User: What surface does this antibody Fv cover on its target, the molybdopterin synthase sulfur carrier subunit from Verrucomicrobiota?
Target sequence: MKVRVELYSRLKEIVDASLLELSLPENATVKDLFEQLKARYPQMRDFEKSVLFGIGVEFVDRNHVLNDGDVVAIMPPVQGG
Starting design: VH: EVQLQQSGAELVRPGASVKLSCKASGYTLTGAYIHWVKQTPVHGLEWIGAINTRFLKPVYNQKFKGKATLTADISSTTAYMELRSLTSEDSAVYFCISWDWIYGLIYWGQGTTLTVSS VL: DIVMTQSPSSLAVSAGEKVTLSCKSSQSLQVSDVDLFALAWYQQKPGLSPTLLIYWASNRESGVPDRFTGSGSGTDFTLTITSVQAEDLAVYYCKQNLKYFTFGGGTKLEIK

Here is the predicted structure of the unmutated complex.
Amino acid sequence: MKVRVELYSRLKEIVDASLLELSLPENATVKDLFEQLKARYPQMRDFEKSVLFGIGVEFVDRNHVLNDGDVVAIMPPVQGG
Amino acid sequence: EVQLQQSGAELVRPGASVKLSCKASGYTLTGAYIHWVKQTPVHGLEWIGAINTRFLKPVYNQKFKGKATLTADISSTTAYMELRSLTSEDSAVYFCISWDWIYGLIYWGQGTTLTVSS
Amino acid sequence: DIVMTQSPSSLAVSAGEKVTLSCKSSQSLQVSDVDLFALAWYQQKPGLSPTLLIYWASNRESGVPDRFTGSGSGTDFTLTITSVQAEDLAVYYCKQNLKYFTFGGGTKLEIK
Repeated sequence: MKVRVELYSRLKEIVDASLLELSLPENATVKDLFEQLKARYPQMRDFEKSVLFGIGVEFVDRNHVLNDGDVVAIMPPVQGG
Repeated sequence: EVQLQQSGAELVRPGASVKLSCKASGYTLTGAYIHWVKQTPVHGLEWIGAINTRFLKPVYNQKFKGKATLTADISSTTAYMELRSLTSEDSAVYFCISWDWIYGLIYWGQGTTLTVSS
Repeated sequence: DIVMTQSPSSLAVSAGEKVTLSCKSSQSLQVSDVDLFALAWYQQKPGLSPTLLIYWASNRESGVPDRFTGSGSGTDFTLTITSVQAEDLAVYYCKQNLKYFTFGGGTKLEIK
């Protein structure tokens, strides 16, 4: 299946892009998506415990099962202003 | 410095439709969500829905599905909301808002007052 | 649906006083397993659009005075204003964005 990833803030700099398309196995989860990103972009490991995921206008956890054509927003931890 | 300029006040009759606009300046609409919120004295602030301006895919509050239709024109940097089958309960101030996953609903337009009256 | 309940509905205080506004959600607003809560506070001055004060329960937006403090966790959240100024006359709304968006009913703050 194919999904799109929207990258925010410092994650855009790691990837040098704001949008990626990934191929994942059927029934892959958000966790599986992030593992593929970490394998391709090792600097993503710096955000391992703190990165947040969104689909549509909702936050989702790592166990969320992805569907073909999903757009997954990935954002770094919130920093105080 | 995002600014959202909304269309002017509307006075319309029941049963009609209206199309409200929200023009952005200070950024390209690509890759952003534009949200719409209704404000009335009785119900306060109610979220209507949002549109992803990259994929032009709307998401609706179920309460407003069938009432509101969200679209966008990237070339003119303008988002639109059409309200159909108007009744007096649709009289409200309507806001468009830019969305950020980190900051939430951050930049609000000035609001459009809609009055539905016989 | 996540219900947001604010209290009090209104209050009037003298300038310089401390005020505490309450916002309670019908469900925890915790995002994932981390200590982050999808709760924001907005200020709406008379005749104007709402403006963001606090995001993620406790982070002040740029330009927001230090007298505004957001706190809380789980289902119970507080906006504190430690020395109310005349320009703080507004309605204050909380909003959750864990699942879609729900606003509280607002708290009207008046200055005596």

Reply: It covers a strand face bearing target R4, E6, Y8, V71, A73 and M75, the neighbouring loop from G56 to F59, and the tail around V78. Numbering is sequential along each chain. Every structure and outcome here is computed, and none is measured. Each round is compared with the reference, the best design so far.

User: The first round changes heavy-chain I to W at position 102 in CDR-H3 and light-chain L to F at position 36 in CDR-L1. The isoleucine has no steady contact, and the leucine grazes target L52. What happens?

Reply: The pair is predicted to be tolerated, with no real change, so the starting design remains the reference. Both new rings reach target P77, and the tryptophan also meets Q79. Light-chain W56 loses target V78, which may offset those gains.

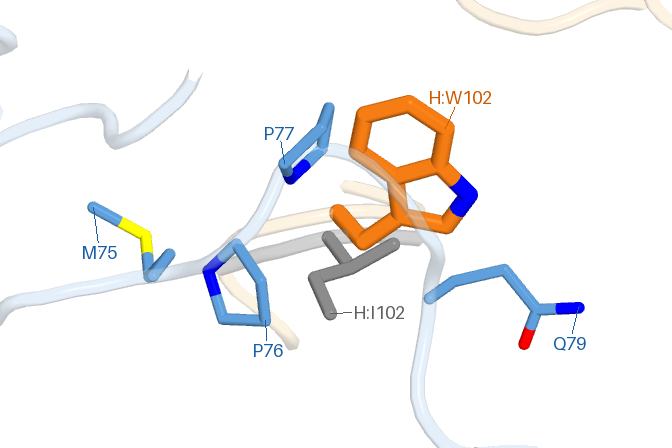
Heavy-chain I to W at position 102 near target P77 and Q79, with the old side chain gray, the new one orange and target residues blue. Dashes in these pictures mark polar contacts in a single prediction; some don't hold up in repeat predictions, and the text doesn't count them.

User: What about heavy-chain I to W at position 102 with light-chain Y to R at position 100? That CDR-L3 tyrosine only brushes target V57 and E58.

Reply: This is predicted to be advantageous and becomes the reference. The tryptophan lies against target P77, V78 and Q79. The arginine barely reaches target E58, while light-chain K99 now rests against it. Covering the tail and placing positive charge near a glutamate could both help, but neither is isolated.

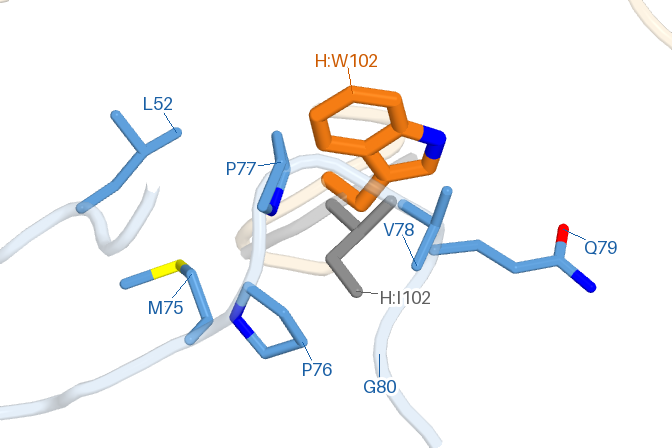
Heavy-chain I to W at position 102 beside target P77, V78 and Q79.

User: Next come heavy-chain Y to W at position 33, heavy-chain W to N at position 102 and light-chain R to Q at position 100. The CDR-H1 tyrosine hydrogen-bonds to the target G56 backbone and touches V57, the tryptophan covers the tail, and the arginine skims E58.

Reply: These are predicted to be tolerated, leaving the reference unchanged. Heavy-chain W33 keeps the packing without the hydrogen bond, and N102 largely releases the tail. Compensation may come from the light chain, where Q100 meets target V57 and E58, L36 reaches P77 and Y55 bonds to the G80 backbone.

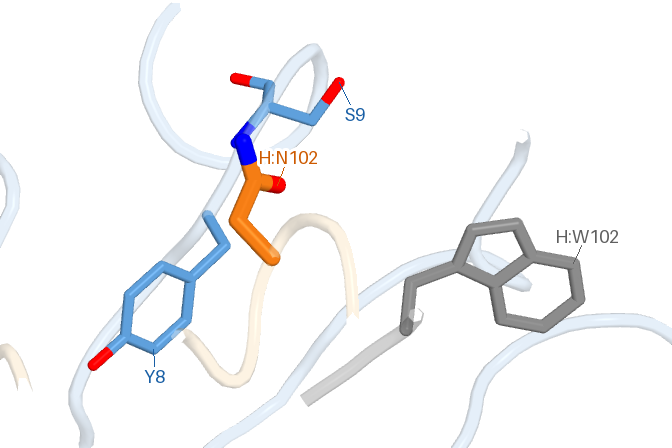
Heavy-chain W to N at position 102 near target Y8 and S9, with the old binder overlaid on the new pose.

User: Consider heavy-chain F to L at position 55, heavy-chain D to F at position 100 and light-chain L to V at position 98. The CDR-H2 phenylalanine covers target R4, E6, L19 and V71, the aspartate has no lasting contact, and the leucine shares a backbone hydrogen bond with target F59.

Reply: The combination is predicted to be damaging and is dropped. Heavy-chain L55 keeps only target V71, F100 finds no partner, and light-chain V98 loses the backbone bond. Branched close to its backbone, valine may shift CDR-L3, though the blame cannot be assigned.

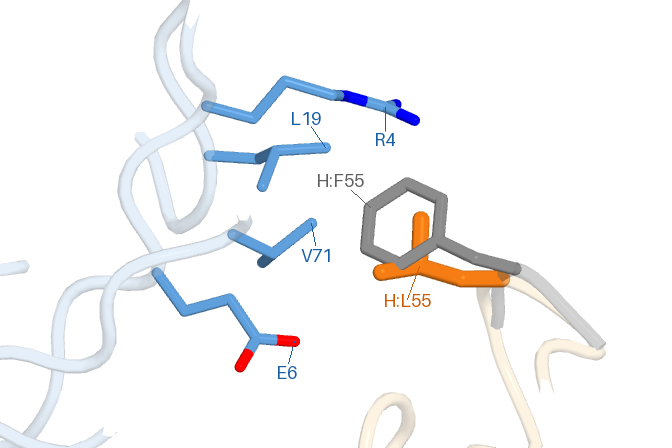
Heavy-chain F to L at position 55 near target R4, E6, L19 and V71.

User: And heavy-chain H to R at position 35, with light-chain L to F at position 98 and R to E at position 100? The histidine touches target V57, the leucine bonds to F59, and the arginine sits near E58.

Reply: These are predicted to be severely damaging, so the reference stays. Heavy-chain R35 still touches target V57, but light-chain F98 loses the backbone bond and E100 brings negative charge near target E58. Repulsion and a bulky charge beside a hydrophobic valine are plausible costs.

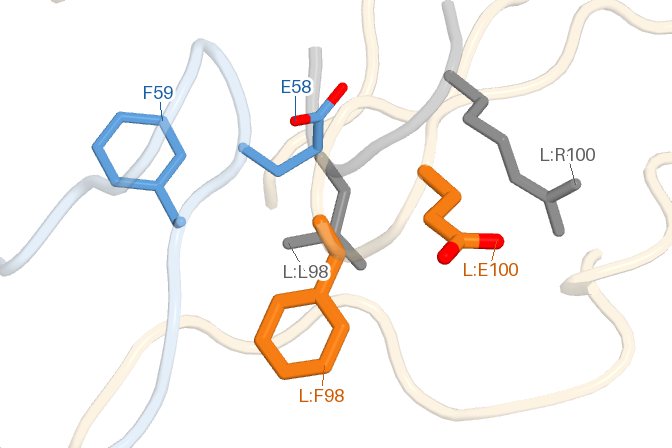
Light-chain L to F at position 98 and R to E at position 100 near target E58 and F59.

User: Now the heavy chain takes H to Q at position 35, W to V at position 101 and W to H at position 102. The histidine meets target V57 and W102 covers the tail. Heavy-chain W101 nestles among target Y8, G54, G56 to F59, A73 and M75.

Reply: The set is predicted to be severely damaging and is discarded. Heavy-chain V101 retains only target Y8, Q35 loses its contact, and H102 turns to target Y8 and K12. Valine is probably too small for that hydrophobic hollow, although the other substitutions may contribute.

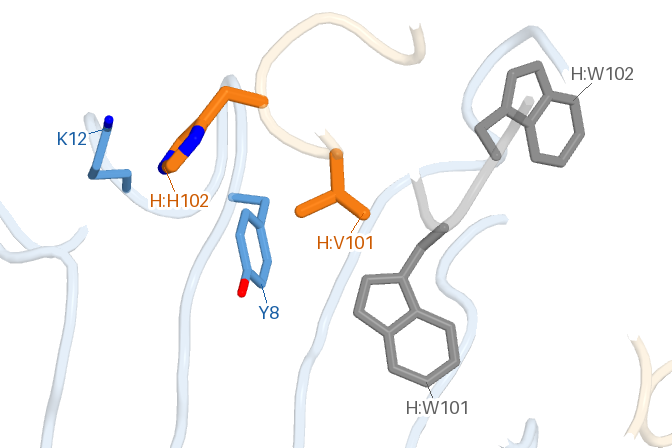
Heavy-chain W to V at position 101 and W to H at position 102 near target Y8 and K12, with the old binder overlaid on the new pose.

User: What of heavy-chain Y to N at position 103, with light-chain V to I at position 31 and L to M at position 98? The tyrosine has no steady partner, the valine leans on target F59, and the leucine bonds to its backbone.

Reply: Together they are predicted to be damaging and are not kept. Heavy-chain N103 stays clear and light-chain I31 keeps target F59, but M98 loses the backbone bond. The side chain there may position the loop for that bond.

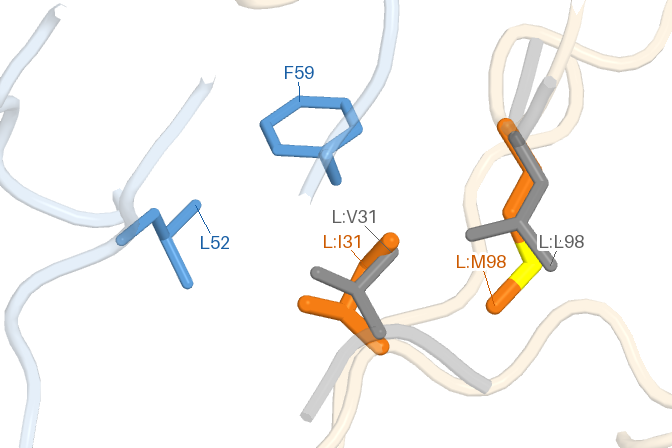
Light-chain L to M at position 98 and V to I at position 31 near target L52 and F59.

User: Take heavy-chain R to K at position 54, F to S at position 55 and Y to F at position 103. The arginine forms a salt bridge with target E6, the phenylalanine covers the strand face, and the tyrosine makes no stable contact.

Reply: This round is predicted to be damaging, and the reference holds. None of the new residues touches the target steadily. Losing the salt bridge and hydrophobic cover together probably loosens CDR-H2.

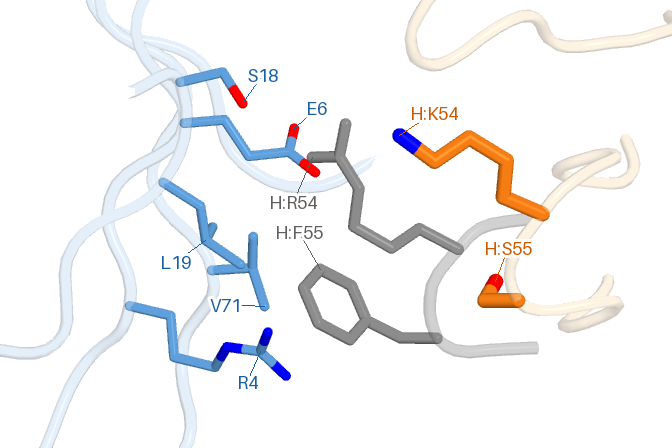
Heavy-chain F to S at position 55 and R to K at position 54 near target R4, E6, L19 and V71.

User: How about heavy-chain F to L at position 55 with light-chain V to S at position 34? The phenylalanine spans the strand face, while the valine grazes target K49 and L52.

Reply: The pair is predicted to be tolerated, without displacing the reference. The leucine holds target R4 and V71, and the serine has no steady contact. A smaller hydrophobic side chain seems sufficient on this face.

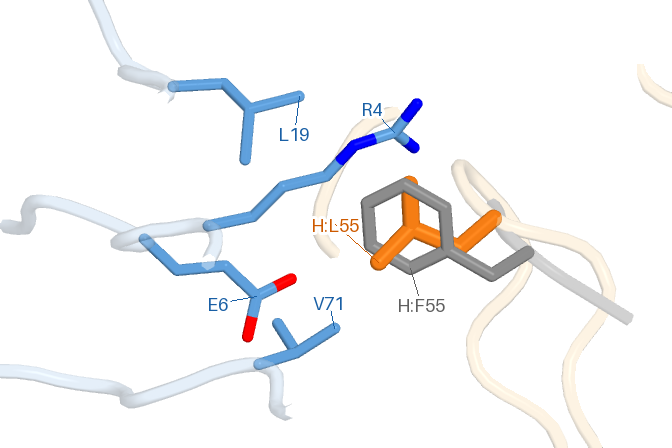
Heavy-chain F to L at position 55 beside target R4 and V71.

User: Next are heavy-chain A to L at position 50, R to K at position 54 and W to I at position 99. The alanine barely meets target V57, the arginine pairs with E6, and the tryptophan has no persistent contact.

Reply: They are predicted to be severely damaging and are set aside. Heavy-chain L50 presses on target V57, K54 trades E6 for a faint touch on E21, and I99 makes no steady contact. Heavy-chain Y33 loses target V57 and its bond to G56, suggesting that added bulk or lost internal support displaces the binder.

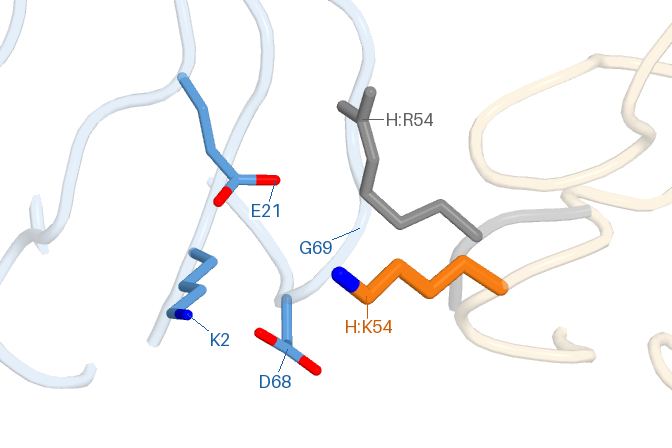
Heavy-chain R to K at position 54 near target E21, with the old binder overlaid on the new pose.

User: Suppose heavy-chain W to I at position 102 accompanies light-chain R to G at position 100. The tryptophan covers target P77 to Q79, and the arginine lightly touches E58.

Reply: This is predicted to be tolerated, with the reference unchanged. The isoleucine keeps target V78, and the glycine brushes V57 and E58. Neither large side chain appears essential at this stage.

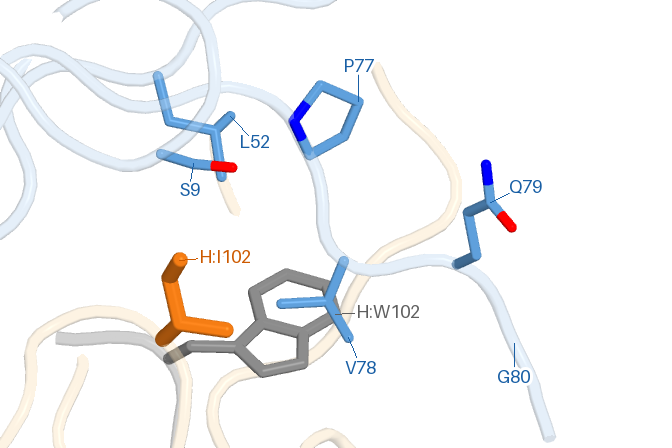
Heavy-chain W to I at position 102 near target P77, V78 and Q79.

User: What about heavy-chain F to L at position 55 and P to T at position 58, plus light-chain N to G at position 97? The phenylalanine covers the strand face, the proline has no steady contact, and the asparagine skims target V57 and F59.

Reply: The combination is predicted to be advantageous and becomes the reference. The leucine touches target V71, the threonine stays clear, and the glycine still skims the loop. Heavy-chain Y33 switches its hydrogen bond from target G56 to E6, R54 leaves E6 to bond with S18, and K57 reaches V71. Altered backbone flexibility may allow this rearrangement, but no single substitution earns the credit.

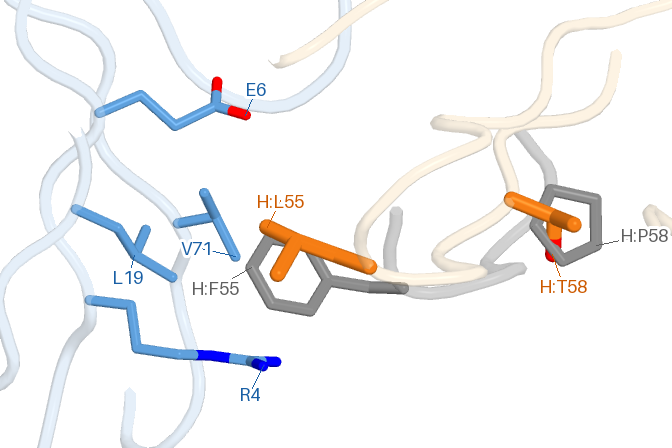
Heavy-chain F to L at position 55 near target R4, E6, L19 and V71.

User: Then come heavy-chain D to T at position 100, light-chain V to S at position 34 and light-chain F to H at position 101. The aspartate has no steady partner, the valine grazes target K49 and L52, and the phenylalanine barely reaches V57.

Reply: These are predicted to be advantageous and are carried forward as the reference. The serine brushes target L52, and the others make no steady contact, so their contacts do not explain the gain.

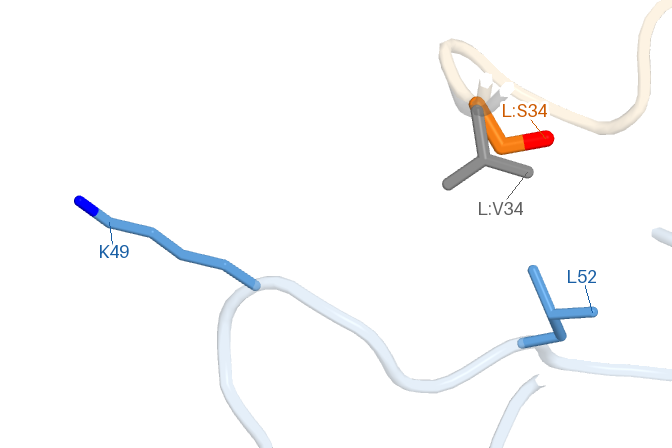
Light-chain V to S at position 34 near target K49 and L52.

User: Consider heavy-chain W to D at position 102 and light-chain R to L at position 100. The tryptophan now touches target Y8, M75, V78 and Q79 and bonds to the P76 backbone. The arginine now has a salt bridge and a backbone hydrogen bond with target E58.

Reply: The pair is predicted to be damaging and is dropped. The aspartate bonds to target S9 and keeps V78, while the leucine touches V57 and E58 without polar bonds. Both old residues are more engaged than in earlier rounds, which may make replacing them costlier.

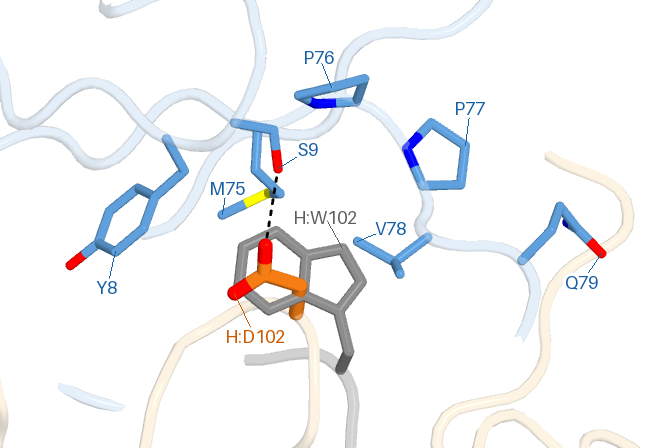
Heavy-chain W to D at position 102 near target Y8, S9 and M75 to Q79.

User: And heavy-chain N to H at position 52, W to D at position 102 and Y to P at position 103? The asparagine hydrogen-bonds to target E6, the tryptophan spans Y8 and the tail, and the tyrosine grazes Q79.

Reply: This set is predicted to be damaging, so the reference stands. The histidine keeps the bond to target E6, but heavy-chain Y33 loses its own. The aspartate barely meets target Y8 and S9, and the proline has no steady contact. Uncovering the tail is a likely cost.

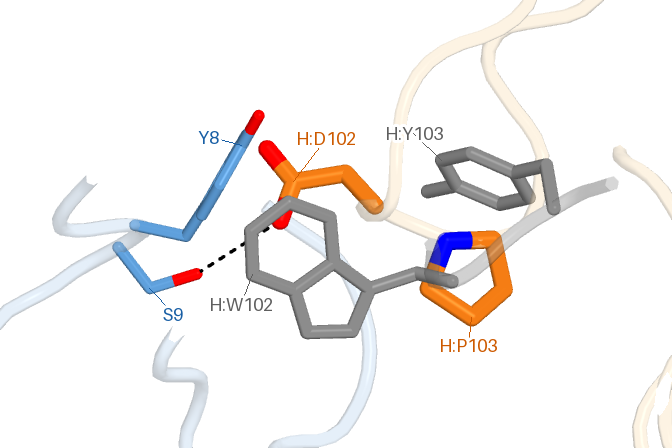
Heavy-chain W to D at position 102 and Y to P at position 103 near target Y8 and S9, with the old binder overlaid on the new pose.

User: What about heavy-chain W to Y at position 101, with light-chain V to L at position 31 and S to A at position 32? The tryptophan fills the hollow and hydrogen-bonds to target Y8, the valine touches L52 and F59, and the serine bonds to the V60 backbone.

Reply: They are predicted to be damaging and are not kept. The tyrosine bonds to the target G56 backbone but loses G54, E58 and the bond to Y8. The leucine preserves the valine's contacts, while the alanine touches target D61 and cannot make the hydroxyl's bond. Poorer filling and lost hydrogen bonds may both count.

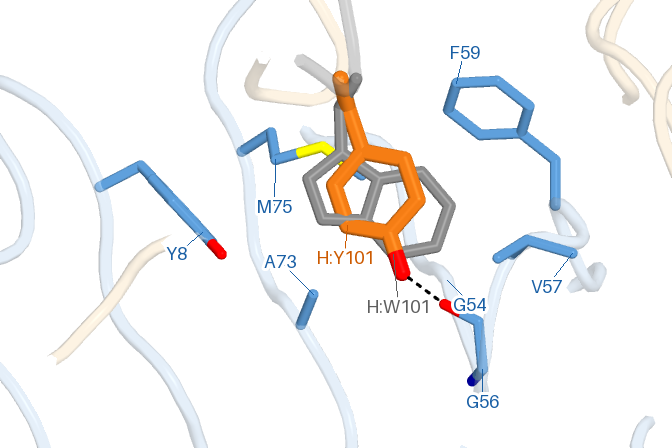
Heavy-chain W to Y at position 101 among target Y8, G54, G56, V57, F59, A73 and M75.

User: Which design is best overall?

Reply: The reference from round thirteen is predicted to be far better than the start, with a confidently modelled interface. It carries heavy-chain L55, T58, T100 and W102, and light-chain S34, G97, R100 and H101.
Final design: VH: EVQLQQSGAELVRPGASVKLSCKASGYTLTGAYIHWVKQTPVHGLEWIGAINTRLLKTVYNQKFKGKATLTADISSTTAYMELRSLTSEDSAVYFCISWTWWYGLIYWGQGTTLTVSS VL: DIVMTQSPSSLAVSAGEKVTLSCKSSQSLQVSDSDLFALAWYQQKPGLSPTLLIYWASNRESGVPDRFTGSGSGTDFTLTITSVQAEDLAVYYCKQGLKRHTFGGGTKLEIK

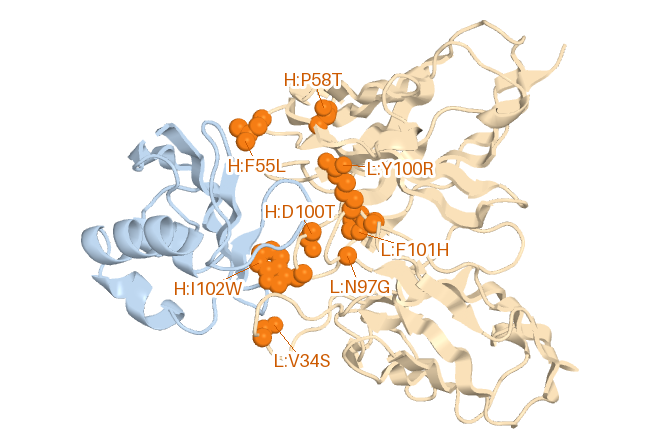
The whole final complex, with the target pale blue, the binder pale orange and side chains that differ from the start as orange spheres.

User: What does this target want from a binder?

Reply: The predictions favor tryptophan at heavy-chain position 101, filling the hollow by target Y8, F59, A73 and M75, with heavy-chain H35, W47 and W99 around target V57. On the strand face, they favor hydrogen-bond donors for target E6, such as heavy-chain Y33 and N52, alongside arginine at position 54 and a hydrophobic residue at 55. Along the target loop, they favor light-chain L98 and S32 bonding to the backbone of F59 and V60. Heavy-chain W102 over the tail and light-chain R100 at target E58 suit the final design, although both are replaceable earlier.

Since substitutions come in groups, the cautions are inferences: avoid shrinking heavy-chain W101, replacing light-chain L98, crowding target V57, or placing acidic residues at heavy-chain position 102 or light-chain position 100.